A protein surface that mixes positive and negative charges with a few exposed hydrophobic groups poses an awkward chemical problem. Its polar side chains are already well served by water, so a binder must replace that water with suitable partners while also fitting against the nonpolar patches. Here the surface belongs to a plasmid maintenance system killer protein from Micrococcales, possibly a single domain of it, and the binder is a helical miniprotein of 82 residues. All structures here are predicted, and every change in binding comes from a computational model's assessment of them rather than from measurement.

The target sequence is: MEVLYSDKKLRQICTSDKAMRKAHPEPIPKNLRNRIKQLESALVVADVLDGLGKWHPLTGRGVLVYGASLSANYRLVVQFSETGSSCTAEVQSIEDYH

The starting binder is: MSKKLKELKKKVKKLQEKYENDPKKVYKKAIDEAAKDLEKLAGKDEKEVEKKLEEYVKKFGKDALKFLNALYDLINFVLRNQ

In silico complex, binder last:
Amino acid sequence: MEVLYSDKKLRQICTSDKAMRKAHPEPIPKNLRNRIKQLESALVVADVLDGLGKWHPLTGRGVLVYGASLSANYRLVVQFSETGSSCTAEVQSIEDYH
Amino acid sequence: MSKKLKELKKKVKKLQEKYENDPKKVYKKAIDEAAKDLEKLAGKDEKEVEKKLEEYVKKFGKDALKFLNALYDLINFVLRNQ
Repeated sequence: MEVLYSDKKLRQICTSDKAMRKAHPEPIPKNLRNRIKQLESALVVADVLDGLGKWHPLTGRGVLVYGASLSANYRLVVQFSETGSSCTAEVQSIEDYH
Repeated sequence: MSKKLKELKKKVKKLQEKYENDPKKVYKKAIDEAAKDLEKLAGKDEKEVEKKLEEYVKKFGKDALKFLNALYDLINFVLRNQ
């Protein structure tokens, strides 16, 4: 599906190996690359949620807002949109669970 | 038939897990065999599966993880149409 980013800095962290490794230590860069590839390959939201990454709803954050595990302490926050046959994933943040 | 598709789905999910942890543990042959098994199990969806697999080879080419992810999602498509 189409992958969007909430701001330019987040897009750089998520799409540039240099930027992501500068921002976070392993295993976060490895898992972040894997989660972005998952989003890019998927056609529908249900298939992302059924896949790897321990996707879970973030109740109270809005409609179709989910977190995926990046490490023991960090998650990727994504808001999905489904309009007809079109799906998008907006990457909103990389967050500490705590 | 549905049981064999669910078994293939579990196998592909295990390949995805292995690849995410260490790409060297997943051979291209295992990925190609899983795709071939899906073609055999697709039933009425066989032609659609063949077309999609050809598209995935072109689109994802050398990115084995993207291909595995697409293969997993294609199994789900076939299961939804069963």

One side of the target site is largely basic, with K30, R35 and K37 lying near N34, Q38, E40 and S41. The other side carries the acidic D47 and D50. Loops contribute the hydrophobic L43, V44 and L52.

The binder meets this surface mainly with its first and fourth helices. On helix 1, K9 and K13 engage the target's D50, residues K13, Q16 and E17 lie against the target's L52, and E20 forms a salt bridge with the target's R35. The binder's D63, in a loop, pairs with the target's K37. On helix 4, L65 and K66 rest on the basic side of the site, while Y72, D73, N76 and R80 face the acidic side. Each variant is made from the best design so far and compared with it, and all mutations are in the binder.

The first variant, A70P, is far inferior to the starting design by the score. A70 lies in helix 4 and only grazes the target's S41, yet with proline the model cannot place the binder with confidence. Proline lacks the amide hydrogen needed for helical hydrogen bonding, so it probably distorts the helix that carries much of the interface.

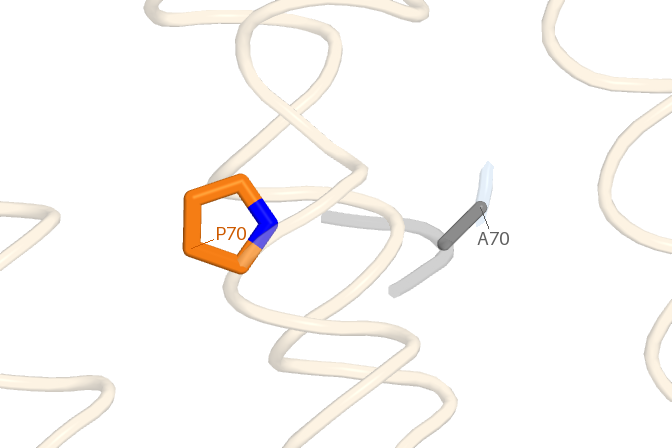
A70P is shown with the variant laid onto the earlier design's pose and no target residue near enough to draw; in the close-ups, old side chains are gray, new ones orange and target residues blue. Here and below, any dashes link polar atoms that lie close in one sampled model; the text follows the consensus of the predictions, so the two can differ.

Combining E20D, L65A and D73E makes the binder much less likely to bind, by the model. No reliable pose emerges. Originally, E20 reaches the target's R35 and lies against N34 and L52, L65 covers the target's N34 and K37, and D73 sits beside the like-charged D47. Aspartate may be too short for the salt bridge, alanine offers less packing surface, and glutamate retains the charge repulsion, but these effects cannot be separated.

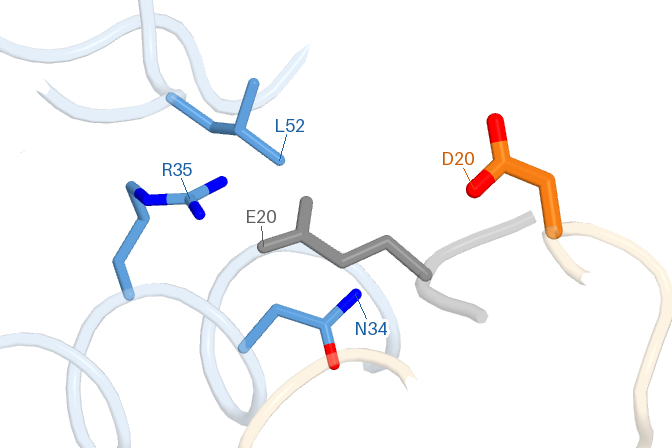
E20D is shown near the target's N34, R35 and L52, with the variant laid onto the earlier design's pose.

The mutations E17I, N21Y and L65Y together are predicted to be very harmful. In the starting design, E17 rests on the target's L52, N21 brushes its K30, and L65 packs against its N34 and K37. Isoleucine seems a natural neighbor for leucine, but the two new aromatic rings may need more room than is available. Without a dependable model of the complex, crowding remains a conjecture.

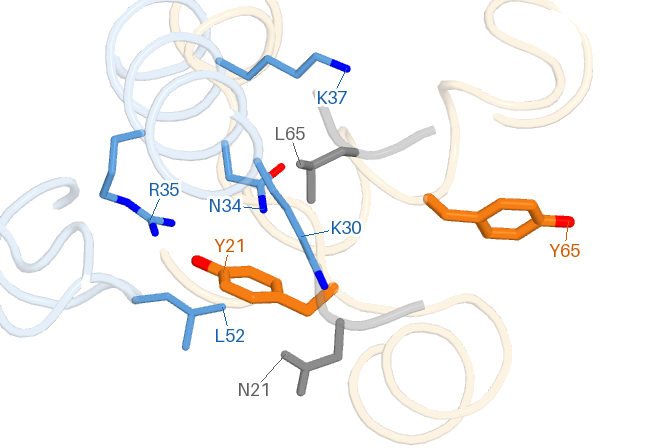
L65Y and N21Y are shown with the target's K30, N34, R35, K37 and L52, the variant being laid onto the earlier design's pose.

With N21D, L65I and K66R, the binder is again far inferior by the score. Its position on the target becomes uncertain, although each mutation looks conservative. K66 has several roles: it lies against the target's K37 and E40, forms a salt bridge with E40, and makes a backbone hydrogen bond to S41. Arginine preserves its charge but changes its shape, just as isoleucine moves the branch point of L65. Shape may matter here, though the new charge at position 21 could also contribute.

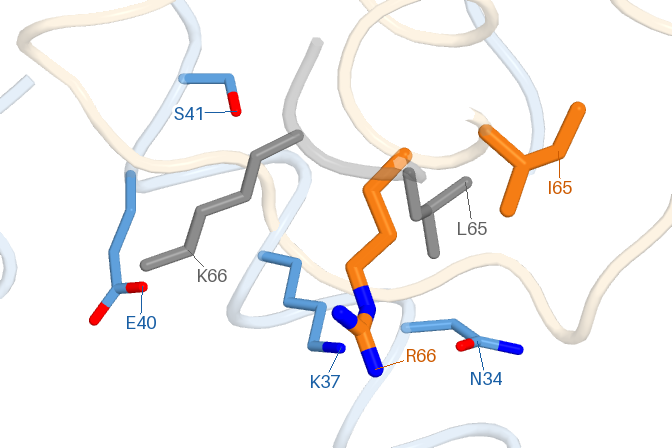
K66R and L65I appear beside the target's N34, K37, E40 and S41, with the variant laid onto the earlier design's pose.

A variant carrying E20L, F60E and D73E is, by the model, far less likely to bind. It too has no convincing placement. Leucine at position 20 cannot form the salt bridge to the target's R35, and glutamate at 73 keeps a negative charge near the target's D47. F60, in helix 3, makes only glancing contact with the target's S41, but exchanging its ring for a charge could disturb the binder's own packing.

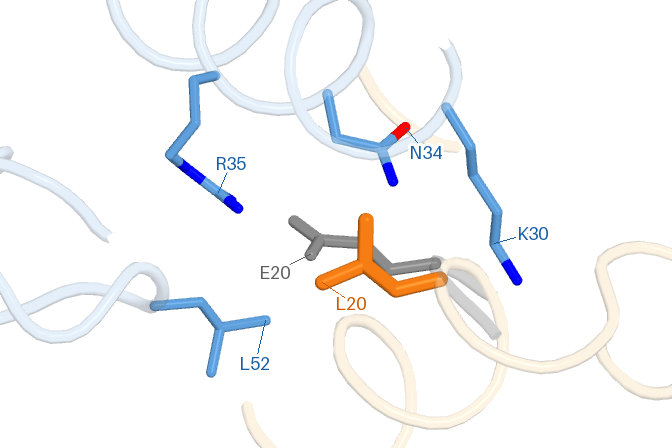
E20L is drawn with the target's K30, N34, R35 and L52, the variant being laid onto the earlier design's pose.

The single mutation N69Y is predicted to be helpful, and this variant becomes the best design so far. Asparagine at this helix 4 position scarcely reaches the target's K37, Q38 and S41. Tyrosine packs against K37 and Q38 and hydrogen bonds to R35 and the backbone of N34. Its ring can cover the nonpolar stems of long polar side chains while its hydroxyl finds polar partners, which probably explains the gain. Elsewhere, the binder's L65 loses contact with the target's K37, while F60 settles against the target's S41 and N76 against its D47.

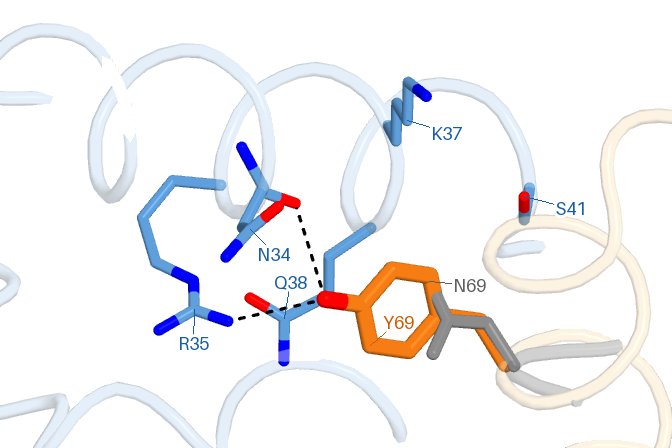
N69Y is shown among the target's N34, R35, K37, Q38 and S41.

On this Y69 background, L74G is far inferior by the score. L74 has no steady contact with the target, yet the glycine variant cannot be docked convincingly. The cause is likely to lie within the binder: glycine favors helices poorly, and removing a leucine side chain may weaken the packing that supports helix 4.

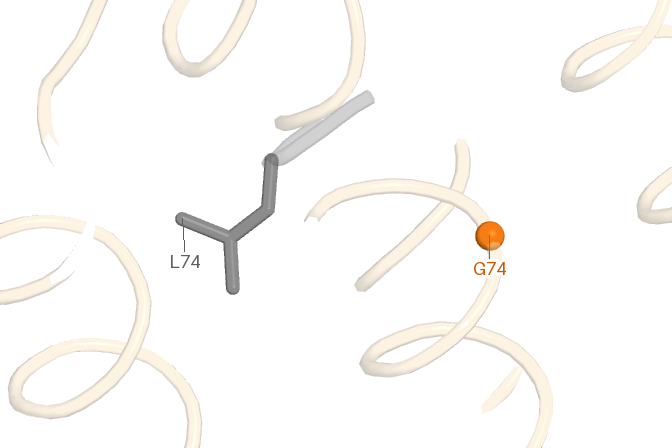
L74G is shown with the variant laid onto the earlier design's pose, and no target residue is close enough to appear.

K9L leaves the binder less likely to bind, by the model. The lysine on helix 1 forms a salt bridge with the target's D50, whereas leucine makes no lasting contact. The binder's Y72 also loses its packing on D50, and N76 its hydrogen bond to that residue. A new hydrogen bond from the binder's D73 to the backbone of the target's L43 evidently does not compensate. K9 appears to help hold together the polar network around D50.

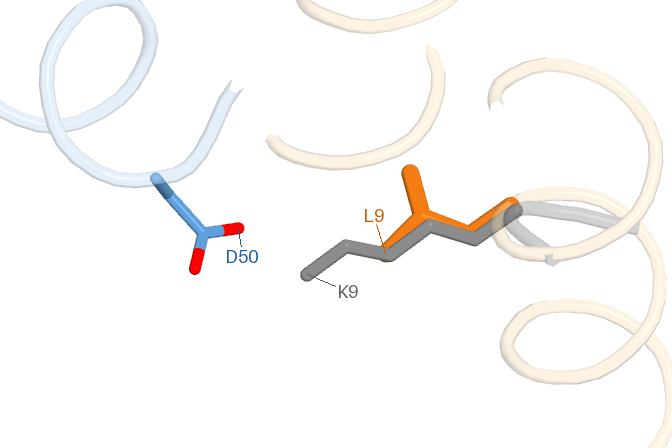
K9L is shown beside the target's D50.

Introducing K13D, Y56H and D73W together is predicted to be strongly harmful. K13 hydrogen bonds to the backbone of the target's D50 and lies along L52. Aspartate loses that bond, hardly reaches L52, and brings negative charge toward an acidic region. Position 56 trades a faint contact with the target's L43 for one with S41, and W73 still rests on the target's D47. The binder also loses the backbone hydrogen bond from K66 to the target's S41 and the packing of N76 on D47. Both the charge reversal and the bulky tryptophan are plausible causes.

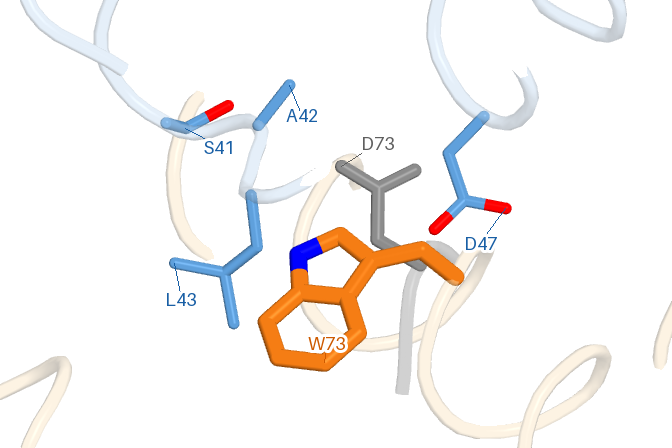
D73W is shown with the target's S41, A42, L43 and D47.

The combination K52H, L71I and Y72Q is inferior by the score. The binder's K52 gives up only a marginal contact with the target's L43, and position 71 has no steady contact before or after. The larger change is at 72, where tyrosine packs on the target's D50 and hydrogen bonds to both its side chain and backbone. Glutamine merely skims D50 and G51. The K66 backbone bond and N76 packing disappear here too. Loss of the tyrosine is the likeliest explanation, although it is not tested alone.

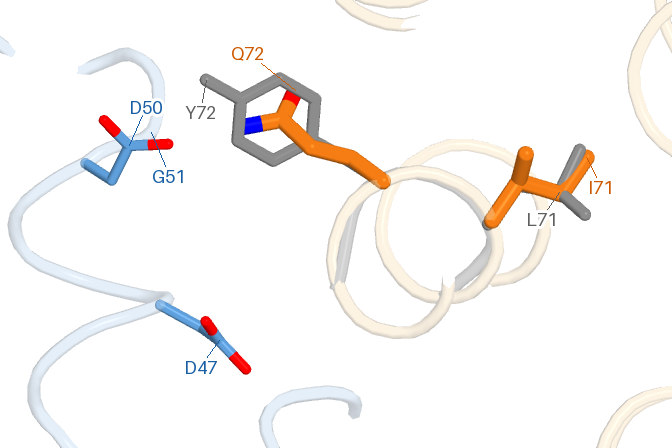
Y72Q and L71I are shown with the target's D47, D50 and G51.

By itself, D73I makes the binder much less likely to bind, according to the model. Isoleucine removes the like-charge pairing with the target's D47 and packs against A42, L43 and D47, both of which seem favorable. However, the binder's K66 again loses its backbone bond to the target's S41, and N76 no longer packs on D47. A bulky, branched side chain may wedge helix 4 out of position. Additional contacts at one residue do not guarantee a better interface.

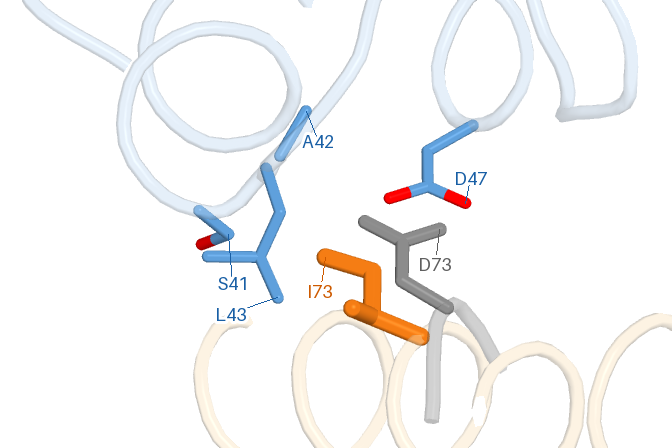
D73I is shown against the target's S41, A42, L43 and D47.

E20L, now made alone, is predicted to be severely harmful. The complex has no trustworthy pose. Leucine could in principle match the glutamate's packing on the target's N34 and L52, but it offers R35 no charged partner. Together with the earlier E20D combination, this suggests that position 20 needs both negative charge and reach, although only the leucine has been isolated.

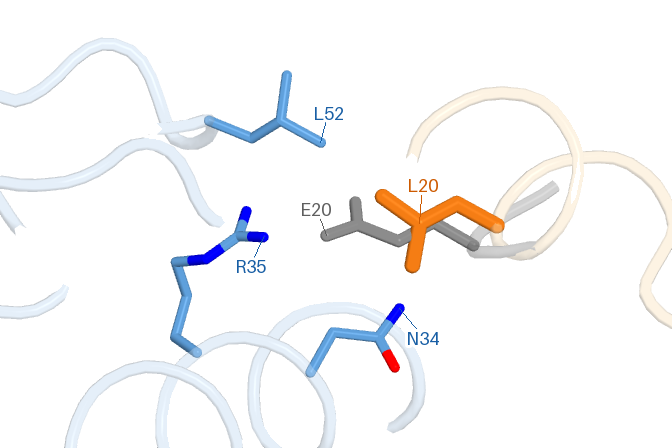
E20L is shown near the target's N34, R35 and L52.

The variant with Y56I, Y69T and D73H is markedly inferior by the score. Threonine at 69 touches the target's S41 but gives up the tyrosine's contacts with N34, R35, K37 and Q38, and I56 loses a slight contact with the target's L43. H73 packs on the target's L43, V44 and D47 and hydrogen bonds to D47. Nearby, the binder's K66 exchanges its backbone bond to S41 for packing, and N76 loses its packing on D47 and its bond to D50. Removing Y69 probably costs a good deal, and another large residue at 73 may add to the damage.

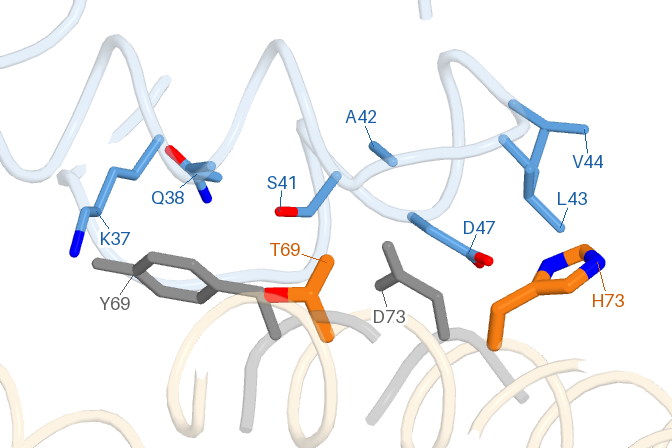
Y69T and D73H are shown with the target's K37, Q38, S41, A42, L43, V44 and D47.

For K52Y, the model indicates a binder far less likely to bind. This helix 3 lysine only just reaches the target's L43, and an aromatic ring might seem a better partner. Instead, the binding pose becomes uncertain. The original contacts do not explain so large an effect.

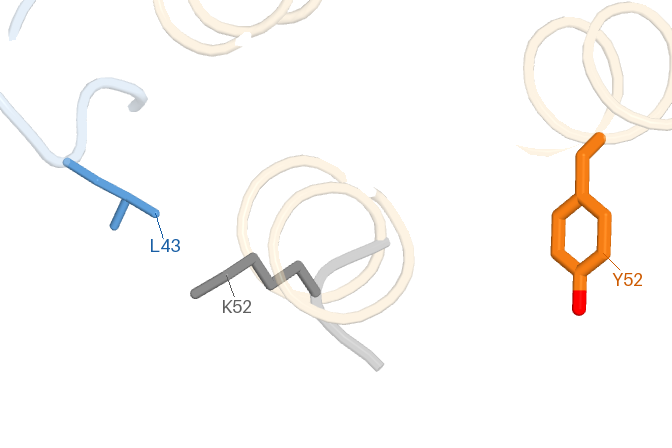
K52Y is shown near the target's L43, with the variant laid onto the earlier design's pose.

K13I is predicted to be harmful. Isoleucine keeps the packing on the target's L52 but cannot reproduce the lysine's hydrogen bond to the backbone of D50. The binder's Y72 gains contact with the target's G51, while Q16 loses contact with L52 and N76 loses its bond to D50. Lysine seems to suit this position because it supplies both a nonpolar stem and a hydrogen-bond-donating tip.

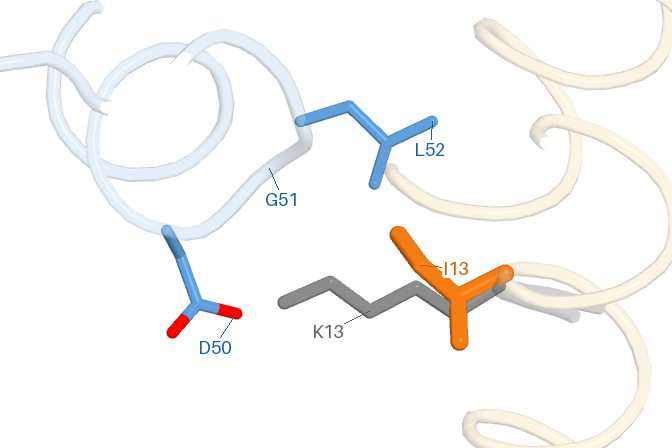
K13I is shown with the target's D50, G51 and L52.

Taken together, N21I, K52T and K66E give a variant that is far inferior by the score. The model finds no secure placement for it. N21 and K52 have only slight contacts, with the target's K30 and L43 respectively, but K66E turns a salt bridge with the target's E40 into a potential repulsion. That is an obvious suspect, though K52Y shows that a peripheral position can also matter.

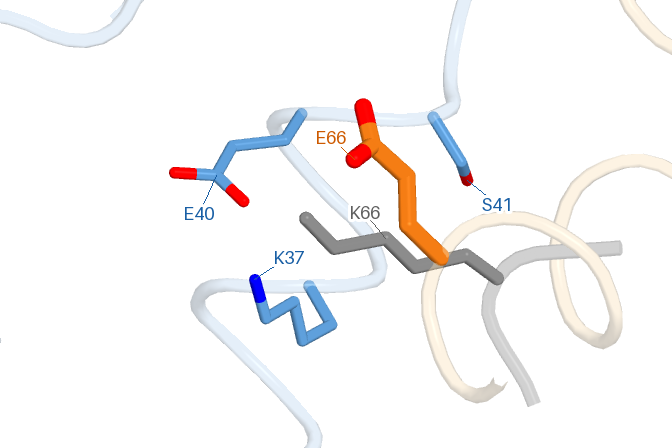
K66E is shown with the target's K37, E40 and S41.

With K4E, K18A and D73A, the binder is more likely to bind, by the model, and these mutations are kept alongside N69Y. Positions 4 and 18, on helix 1, have no steady target contact in either form. Alanine at 73 removes the negative charge beside the target's D47 and packs on L43 and D47 with little bulk. The binder's K66 keeps the backbone bond to S41 that was lost in the variants with isoleucine, tryptophan or histidine at 73. Some contacts do go: Q16 with the target's L52, Y69 with the backbone of N34, and the packing of N76 on D47. Relief of repulsion without crowding is a reasonable inference, but the helix 1 mutations may contribute through overall charge or helix stability.

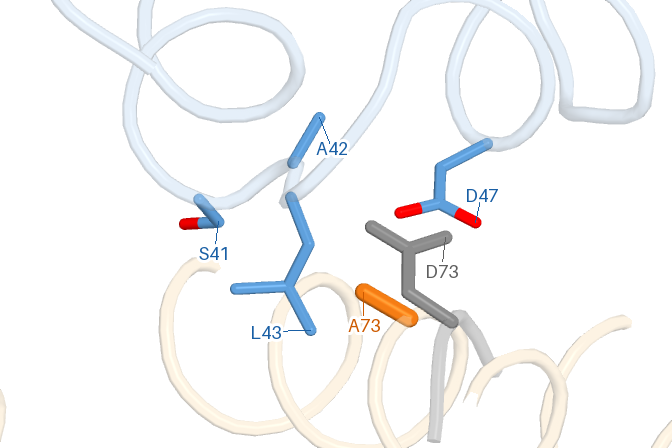
D73A is shown with the target's S41, A42, L43 and D47.

The best design overall therefore carries K4E, K18A, N69Y and D73A. It is far superior to the starting design by the score, and its interface is predicted with confidence.

Its sequence is: MSKELKELKKKVKKLQEAYENDPKKVYKKAIDEAAKDLEKLAGKDEKEVEKKLEEYVKKFGKDALKFLYALYALINFVLRNQ

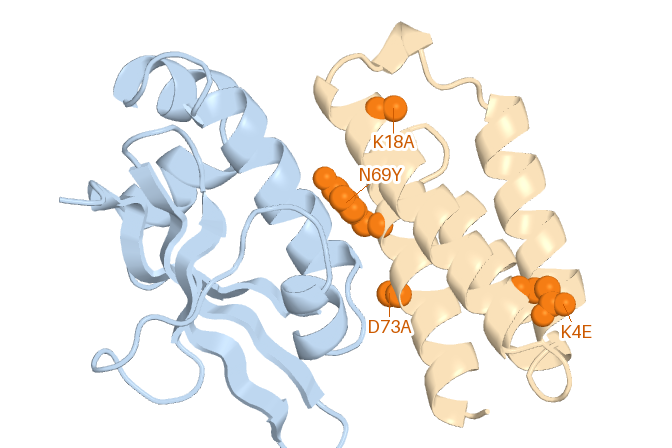
The whole final complex is shown with the target in pale blue, the binder in pale orange, and side chains that differ from the start as orange spheres.

The predictions favor a binder that answers each side of this site with complementary charge and well-fitted packing. On the basic side, the binder's E20 pairs with the target's R35 and D63 with K37, while K66 reaches the nearby E40 and L65 covers N34. Tyrosine is favored at position 69, where it lies across the target's K37 and Q38 and hydrogen bonds to R35. On the acidic side, the target's D50 is served by the binder's K9, K13 and Y72, and its D47 by N76 and R80. The stems of the binder's K13, E17 and E20 cover the target's L52.

Position 73 appears to suit a small, uncharged side chain, though the evidence for alanine comes from a combined variant. The predictions argue against bulk at that position, against replacing the charged residues at 9, 13 and 20 with purely hydrophobic ones, and against tyrosine at 52. They also disfavor proline at 70 and glycine at 74, probably because helix 4 must stay intact to present its side chains to the target.